# Nanobody replacements against a MazG catalytic core protein

The target is an NTP pyrophosphohydrolase MazG putative catalytic core domain-containing protein from Eubacteriales.

Target sequence: MDIKAYEDFLQIVDSIAGSEMSFRYEVERERGYQIVKSAINEAKELGGFGERRIALENLLDILSEVGLFLSIEQINIADRAFGIPKNMNEEILIDYYKKNLVKN

Starting nanobody: EVQLVESGGGLVQPGGSLRLSCAASGGISRIRVMGWFRQAPGKEREFVAAIITRSGSTAYADSVKGRFTISADNSKNTAYLQMNSLKPEDTAVYYCAKGMTDGSRDWGQGTLVTVSS

Co-folded model of the target and the binder:
């Protein structure tokens, strides 16, 4: 895993949570903020146990479930963070995001 | 401020089982990630297992996979480590840990597990 790309992605999502979120589904602003903030905090805390791949997978799973739009550049940072080879779940999550949750 | 209290350590024969508990108290905030590390004499503290309390998702060190099971009871803010098929190499002080948002861990006091005939 690319640790720098991982940390960059977490920081990007954390900064988006405060101001620039766009969701595929109708979500109350405060509810959406709480979901994304909680997911970021879970990822940061799990990373402290040395489990950064699982942390990133869990974060993307939550973000995709709530339908948070990201730019292609932002999704590519998460893609790079997983590195190669990816497992099947990591590939599915990245592919899903690139197909369905790209912000114009 | 959250206080972490481990219990359940003791002496057990090889092949035996123990269940460790880690009760969290003091804080109002929900604990998102809990886990266990262990430290054998003369060795560094090493990761054993972690759980995301919201989802029940788990992670394990390769050395304990298939033998240890971590679980959580959110109503009690408590994590459990079920340790089966214990080996002498599992002898260590086991520390409960809570994840922190800066990537560090908050630690309990430890509970001794000794696996010996």
């Amino acid at each position: 895993m690319d640790i720098k790309a991982y940390e960059d992605f977490l920081q990007i999502v954390d900064s988006i949570a405060g101001s620039e979120m766009s969701f595929r589904y109708e979500v109350e602003r405060e509810r959406g903020y709480q979901i994304v903030k909680s997911a970021i905090n879970e990822a940061k805390e799990l990373g402290g146990f040395g489990e950064r791949r699982i942390a990133l997978e869990n974060l993307l799973d939550i973000l995709s479930e709530v339908g948070l739009f990201l730019s292609i550049e932002q999704i590519n940072i998460a893609d790079r963070a997983f590195g190669i080879p990816k497992n099947m779940n990591e590939e599915i999550l990245i592919d899903y995001y690139k197909k369905n949750l790209v912000k114009n | 401020e959250v206080q972490l209290v481990e219990s359940g350590g003791g002496l057990v024969q090889p092949g035996g089982s123990l269940r460790l508990s880690c009760a969290a108290s003091g804080g109002i905030s929900r604990i998102r990630v809990m886990g266990w590390f262990r430290q054998a004499p003369g060795k560094e503290r090493e990761f054993v297992a972690a759980i995301i309390t919201r989802s029940g998702s788990t992670a394990y060190a390769d050395s304990v996979k298939g033998r240890f099971t971590i679980s959580a009871d959110n109503s009690k803010n408590t994590a459990y480590l079920q340790m089966n098929s214990l080996k002498p190499e599992d002898t260590a002080v086991y520390y409960c840990a809570k994840g922190m948002t800066d990537g560090s861990r908050d630690w309990g006091q430890g509970t001794l597990v000794t696996v010996s005939s």

The site was largely helical, with target Leu46, Gly48 and Phe49 lying among acidic residues, including Glu42, Glu45, Glu57 and Asp61. The nanobody reached it with all three CDRs and framework residues Phe37 and Phe47. Numbering is sequential along each chain and follows no antibody scheme. All structures and binding outcomes here were computed, not measured.

## CDR3 beside target Gly48 and Phe49

The CDR3 mutant D102E/G103E came out behind the starting design in the prediction. Binder Asp102 had made no steady contact, and Gly103 had only grazed target Lys44 and Gly48. The mutant had no reliable pose, perhaps because position 103 lacked room for a side chain, though the pair did not isolate that replacement.

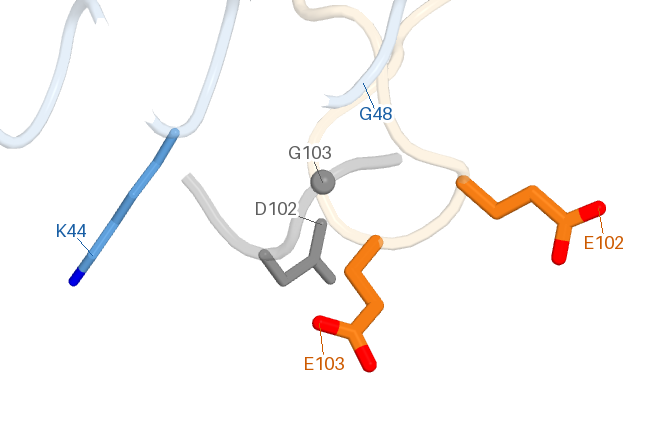
G103E and D102E laid onto the earlier pose near target Lys44 and Gly48, with old side chains gray, new ones orange and target residues blue. Each close-up shows one of several predicted models, with close polar atoms joined by dashes; the description keeps to bonds found in a majority of the models.

D102E/R105L was more likely to bind, by the model, and became the running best. Binder Arg105 had lain against target Gly48 and hydrogen-bonded to its backbone. Leu105 gave up that bond but covered both Gly48 and Phe49, while binder Gly103 gained a backbone-to-backbone hydrogen bond with Gly48. Leucine plausibly suited this nonpolar patch, and Glu102 made no steady contact, but neither replacement was tested alone.

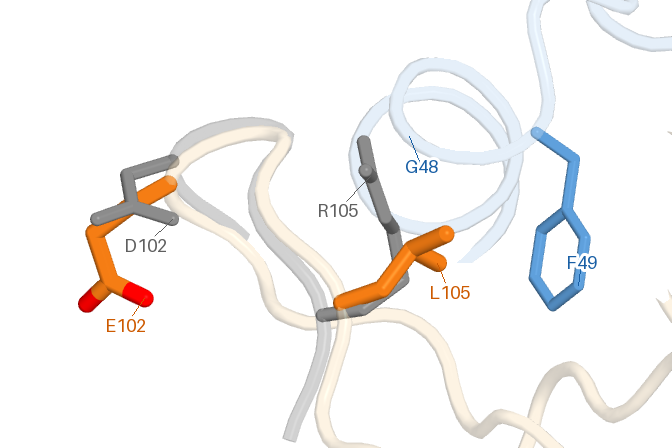
R105L and D102E, with target Gly48 and Phe49.

The calculation disfavored A97F, at the base of CDR3. Binder Ala97 had rested against target Phe49, whereas Phe97 met Leu46 in a different pose. The larger ring probably could not fit the original arrangement.

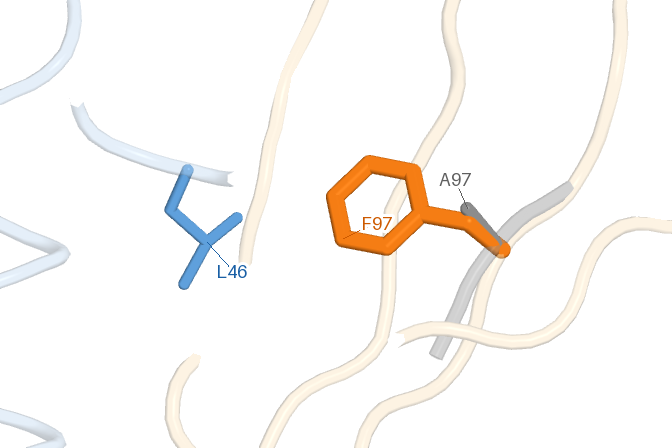
A97F near target Leu46, with the old binder laid onto the new pose.

G99S fell far behind in the prediction. Binder Gly99 had only brushed target Glu45 and Phe49, yet serine left no dependable pose. Such light contacts did not explain the loss; the loop may have needed glycine's small size or backbone freedom.

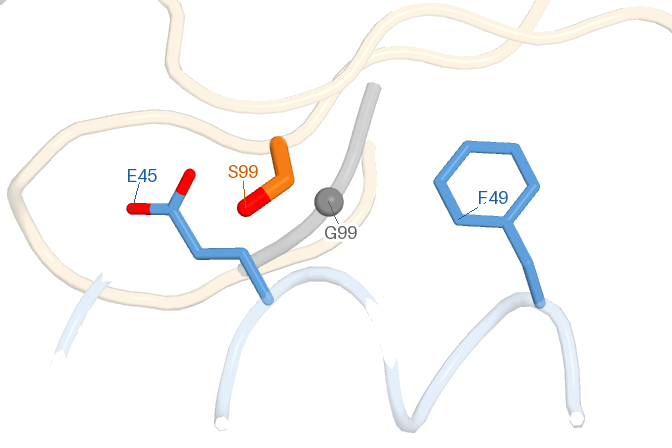
G99S laid onto the earlier pose beside target Glu45 and Phe49.

## CDR1 and CDR3 along target Asn41 to Gly48

By the model, R32N/T101S was less likely to bind. In CDR1, Arg32 had lain along target Asn41, Glu42 and Glu45, forming a salt bridge with Glu45. Asn32 still touched both glutamates but offered a neutral hydrogen bond in place of the bridge. Binder Ser101 only skimmed target Lys44 and Glu45, where threonine had packed against Asn41 and Glu45, and binder Ile52 lost contact with Glu42. Either shortened side chain could have contributed.

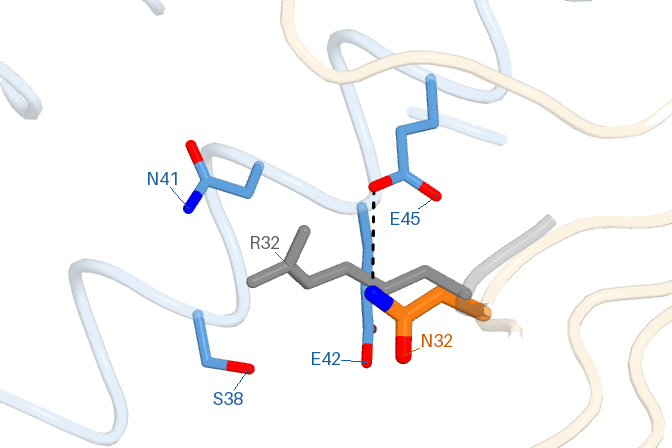
R32N, with target Ser38, Asn41, Glu42 and Glu45.

G103D was strongly disfavored by the calculation. In the running best, binder Gly103 bonded backbone to backbone with target Gly48; with aspartate, the model found no convincing pose. Together with the earlier G103E mutant, this suggested that the close approach tolerated an acidic side chain poorly, whether through bulk, charge or loop geometry.

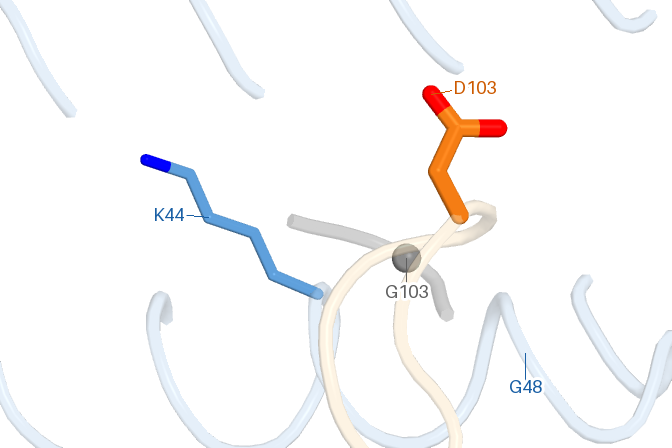
G103D laid onto the earlier pose near target Lys44 and Gly48.

## CDR2 against target Glu42 and Asn58

I52T came out ahead in the prediction and was carried forward. Binder Ile52 had touched target Glu42, Leu46 and Asn58, and threonine kept the first two. Binder Ser57 gained a hydrogen bond to Asn58, although the bond from binder Gly103 to target Gly48 disappeared. A smaller, more polar branched residue may have fitted better where the nonpolar patch met its polar rim.

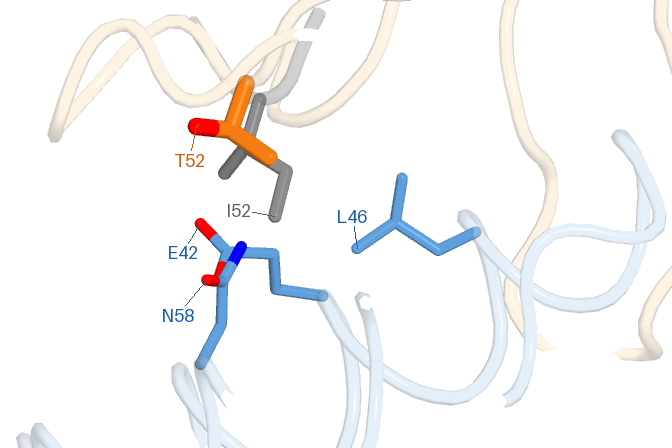
I52T, with target Glu42, Leu46 and Asn58.

S55E left the predicted binding about level, so the running best stood. Binder Ser55 had no steady partner, and glutamate put a negative charge near target Glu42. Neighboring binder Arg54 lost its salt bridge to Glu42 and its contact with target Ile62. These changes looked unfavorable and did not explain the even result.

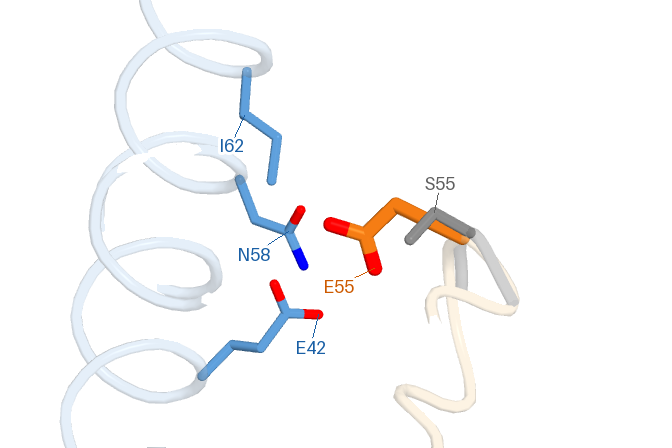
S55E, with target Glu42, Asn58 and Ile62.

## Around target Glu45

R32N alone was less likely to bind, by the model. Binder Arg32, which by then also hydrogen-bonded to target Ser38, gave way to a residue that reached neither Ser38 nor Asn41. The Glu45 salt bridge again became a hydrogen bond, and binder Thr101 lost its contact with Glu45. Arginine's reach and charge both seemed useful on this acidic stretch.

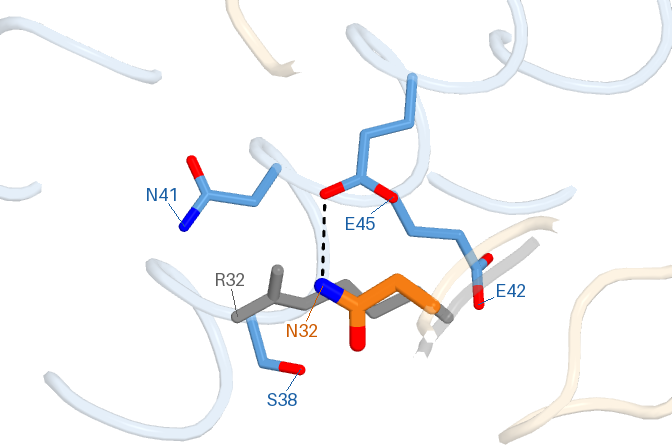
R32N, with target Ser38, Asn41, Glu42 and Glu45.

The calculation also disfavored M100I in CDR3. Binder Met100 had lightly touched target Lys44 and Glu45, and isoleucine grazed only Glu45. The larger losses lay elsewhere: binder Thr101 no longer packed against Asn41 or Glu45, and binder Arg54 lost its bridge to Glu42. Branching close to the backbone may have shifted the loop.

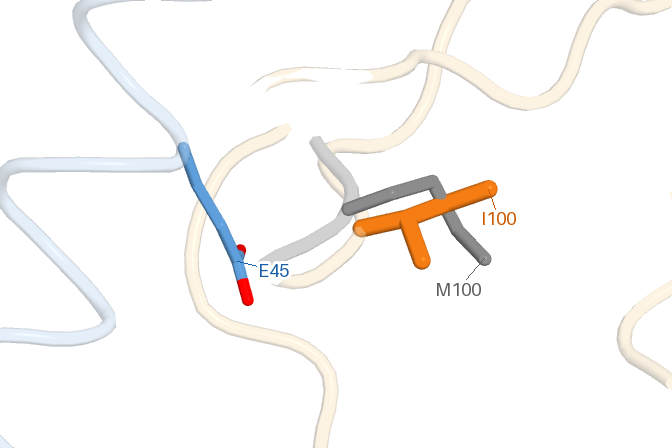
M100I beside target Glu45.

R32N/S57K trailed the running best in the prediction. Asn32 hydrogen-bonded to target Glu45, including through a backbone contact, but again lacked the salt bridge. In CDR2, Lys57 exchanged serine's hydrogen bond to target Asn58 for packing against Ile54, Glu57 and Asn58, with salt bridges to Glu57 and Asp61. Binder Arg54 gained a bond to target Ser38 and left Ile62. Since R32N had lost ground alone, it was the likelier liability.

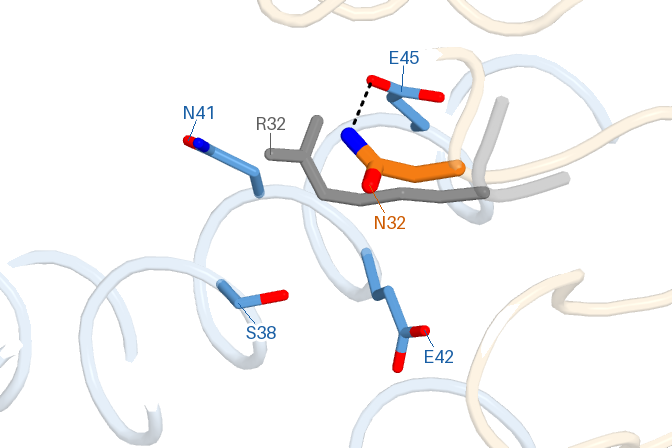
R32N, from the double mutant, with target Ser38, Asn41, Glu42 and Glu45.

## CDR2 from target Leu46 to Asp61

The CDR2 mutant A50V/S55E was favored by the calculation and became the running best. Binder Ala50 had touched only target Phe49, while valine reached Leu46 as well. Glu55 hydrogen-bonded to target Asn58 despite the like charge of nearby Glu42. Binder Val33 gained contact with Glu42, and binder Arg54 lost its bridge to it. Because S55E alone had been neutral, fuller nonpolar packing by Val50 was the likelier source of the gain, though the two may have cooperated.

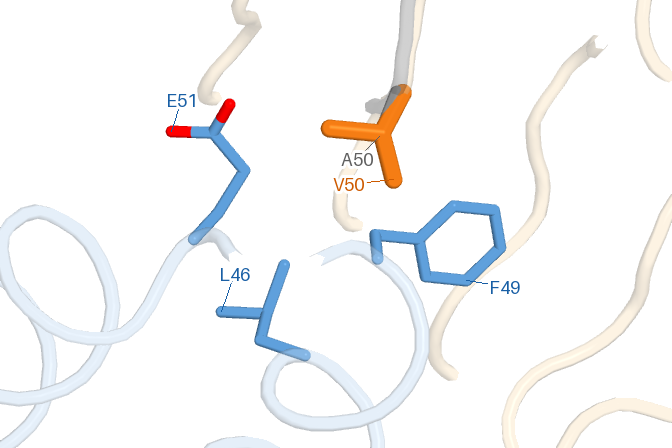
A50V, with target Leu46, Phe49 and Glu51.

S57K, this time with Arg32 intact, moved ahead in the prediction and was kept. Serine's hydrogen bond to target Asn58 gave way to packing against that residue and salt bridges with target Glu57 and Asp61. Binder Glu55 also gained contact with target Ile62. A long, positive side chain appeared well matched to the acidic pair, supporting the idea that R32N had masked its benefit.

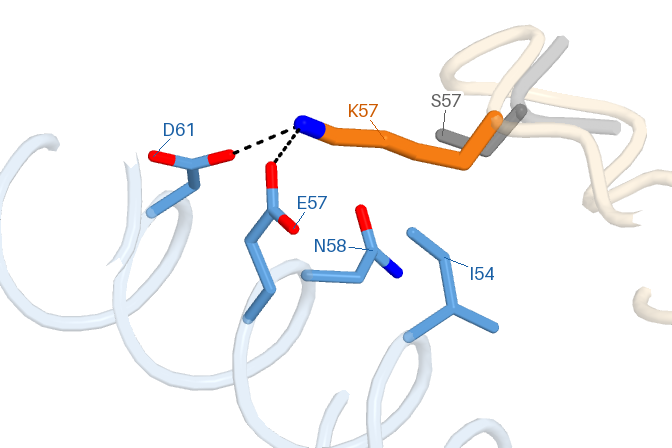
S57K, with target Ile54, Glu57, Asn58 and Asp61.

## Around target Phe49

G35R/L105M was far less likely to bind, by the model. Gly35 in CDR1 had just touched target Phe49, and binder Leu105 had covered Gly48 and Phe49. No trustworthy pose remained. A bulky, charged arginine beside the enclosed ring seemed more disruptive than swapping leucine for methionine, but the effects were not separated.

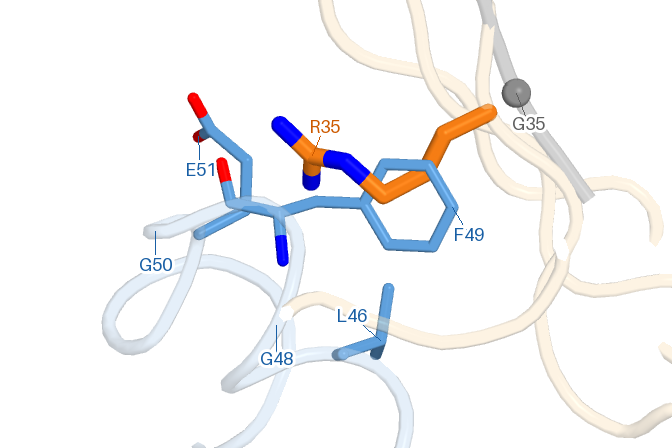
G35R laid onto the earlier pose near target Leu46, Gly48, Phe49, Gly50 and Glu51.

## The acidic flanks

E55D/T101K was disfavored by the calculation. The shorter binder Asp55 lost glutamate's contacts with target Asn58 and Ile62. Binder Lys101 kept target Asn41 but lost Glu45, forming no salt bridge despite its charge. Binder Arg54 recovered its contacts with target Glu42 and Ile62, while binder Val33 left Glu42. Binder Lys57 lost its bridge to target Glu57 and traded packing against Asn58 for a hydrogen bond. Either replacement could have driven the decline.

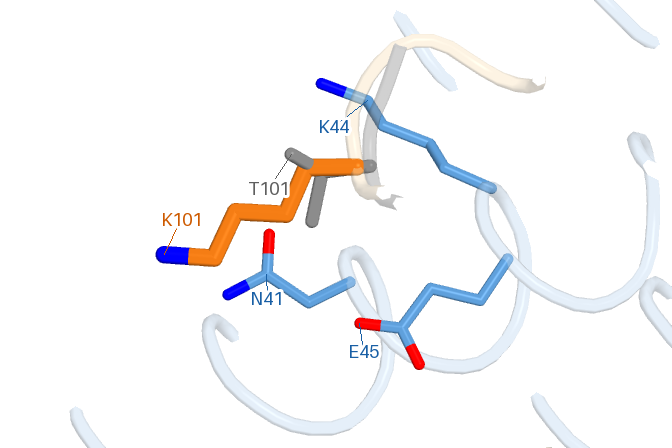
T101K, with target Asn41, Lys44 and Glu45.

K57H came out behind in the prediction. Histidine touched and hydrogen-bonded to target Asn58 but lacked lysine's salt bridges to Glu57 and Asp61. Shorter and mostly uncharged at neutral pH, it was probably a poorer partner for those acids.

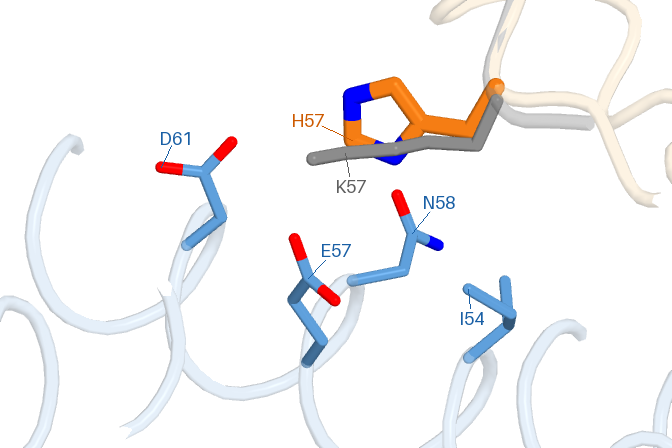
K57H, with target Ile54, Glu57, Asn58 and Asp61.

## What the target wants from a binder

The best design overall carried A50V/I52T/S55E/S57K/D102E/R105L. It came out far ahead of the start in the prediction, with a confidently modelled interface.

Final nanobody: EVQLVESGGGLVQPGGSLRLSCAASGGISRIRVMGWFRQAPGKEREFVAVITTREGKTAYADSVKGRFTISADNSKNTAYLQMNSLKPEDTAVYYCAKGMTEGSLDWGQGTLVTVSS

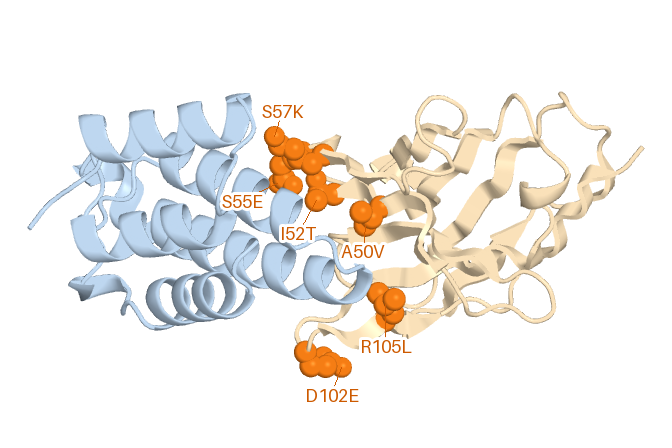
The whole final complex, with the target pale blue, the binder pale orange and side chains that differ from the start as orange spheres.

The predictions favored a close-fitting nonpolar pocket around target Phe49, built from binder Val33, Phe37, Phe47, Val50, Ala97 and Leu105. Val33, Val50 and the smaller, polar replacement Thr52 also covered target Leu46. The support for Val50 and Leu105 came from double mutants.

On the flanks, the predictions favored long, positive side chains placed where they reached an acid: binder Arg32 for target Glu45, and binder Lys57 for target Glu57 and Asp61. Binder Thr101 packed against target Asn41 and Glu45. Binder Glu55 met target Asn58 and Ile62 but brought no predicted gain alone, and binder Glu102 had no demonstrated role.

The calculations argued against shorter, neutral replacements for binder Arg32 and Lys57, a large ring at 97 and isoleucine at 100. The steepest predicted losses followed replacement of binder Gly99, Gly103 or, in a double mutant, Gly35, so these were best left as glycine despite their slight contact with the target.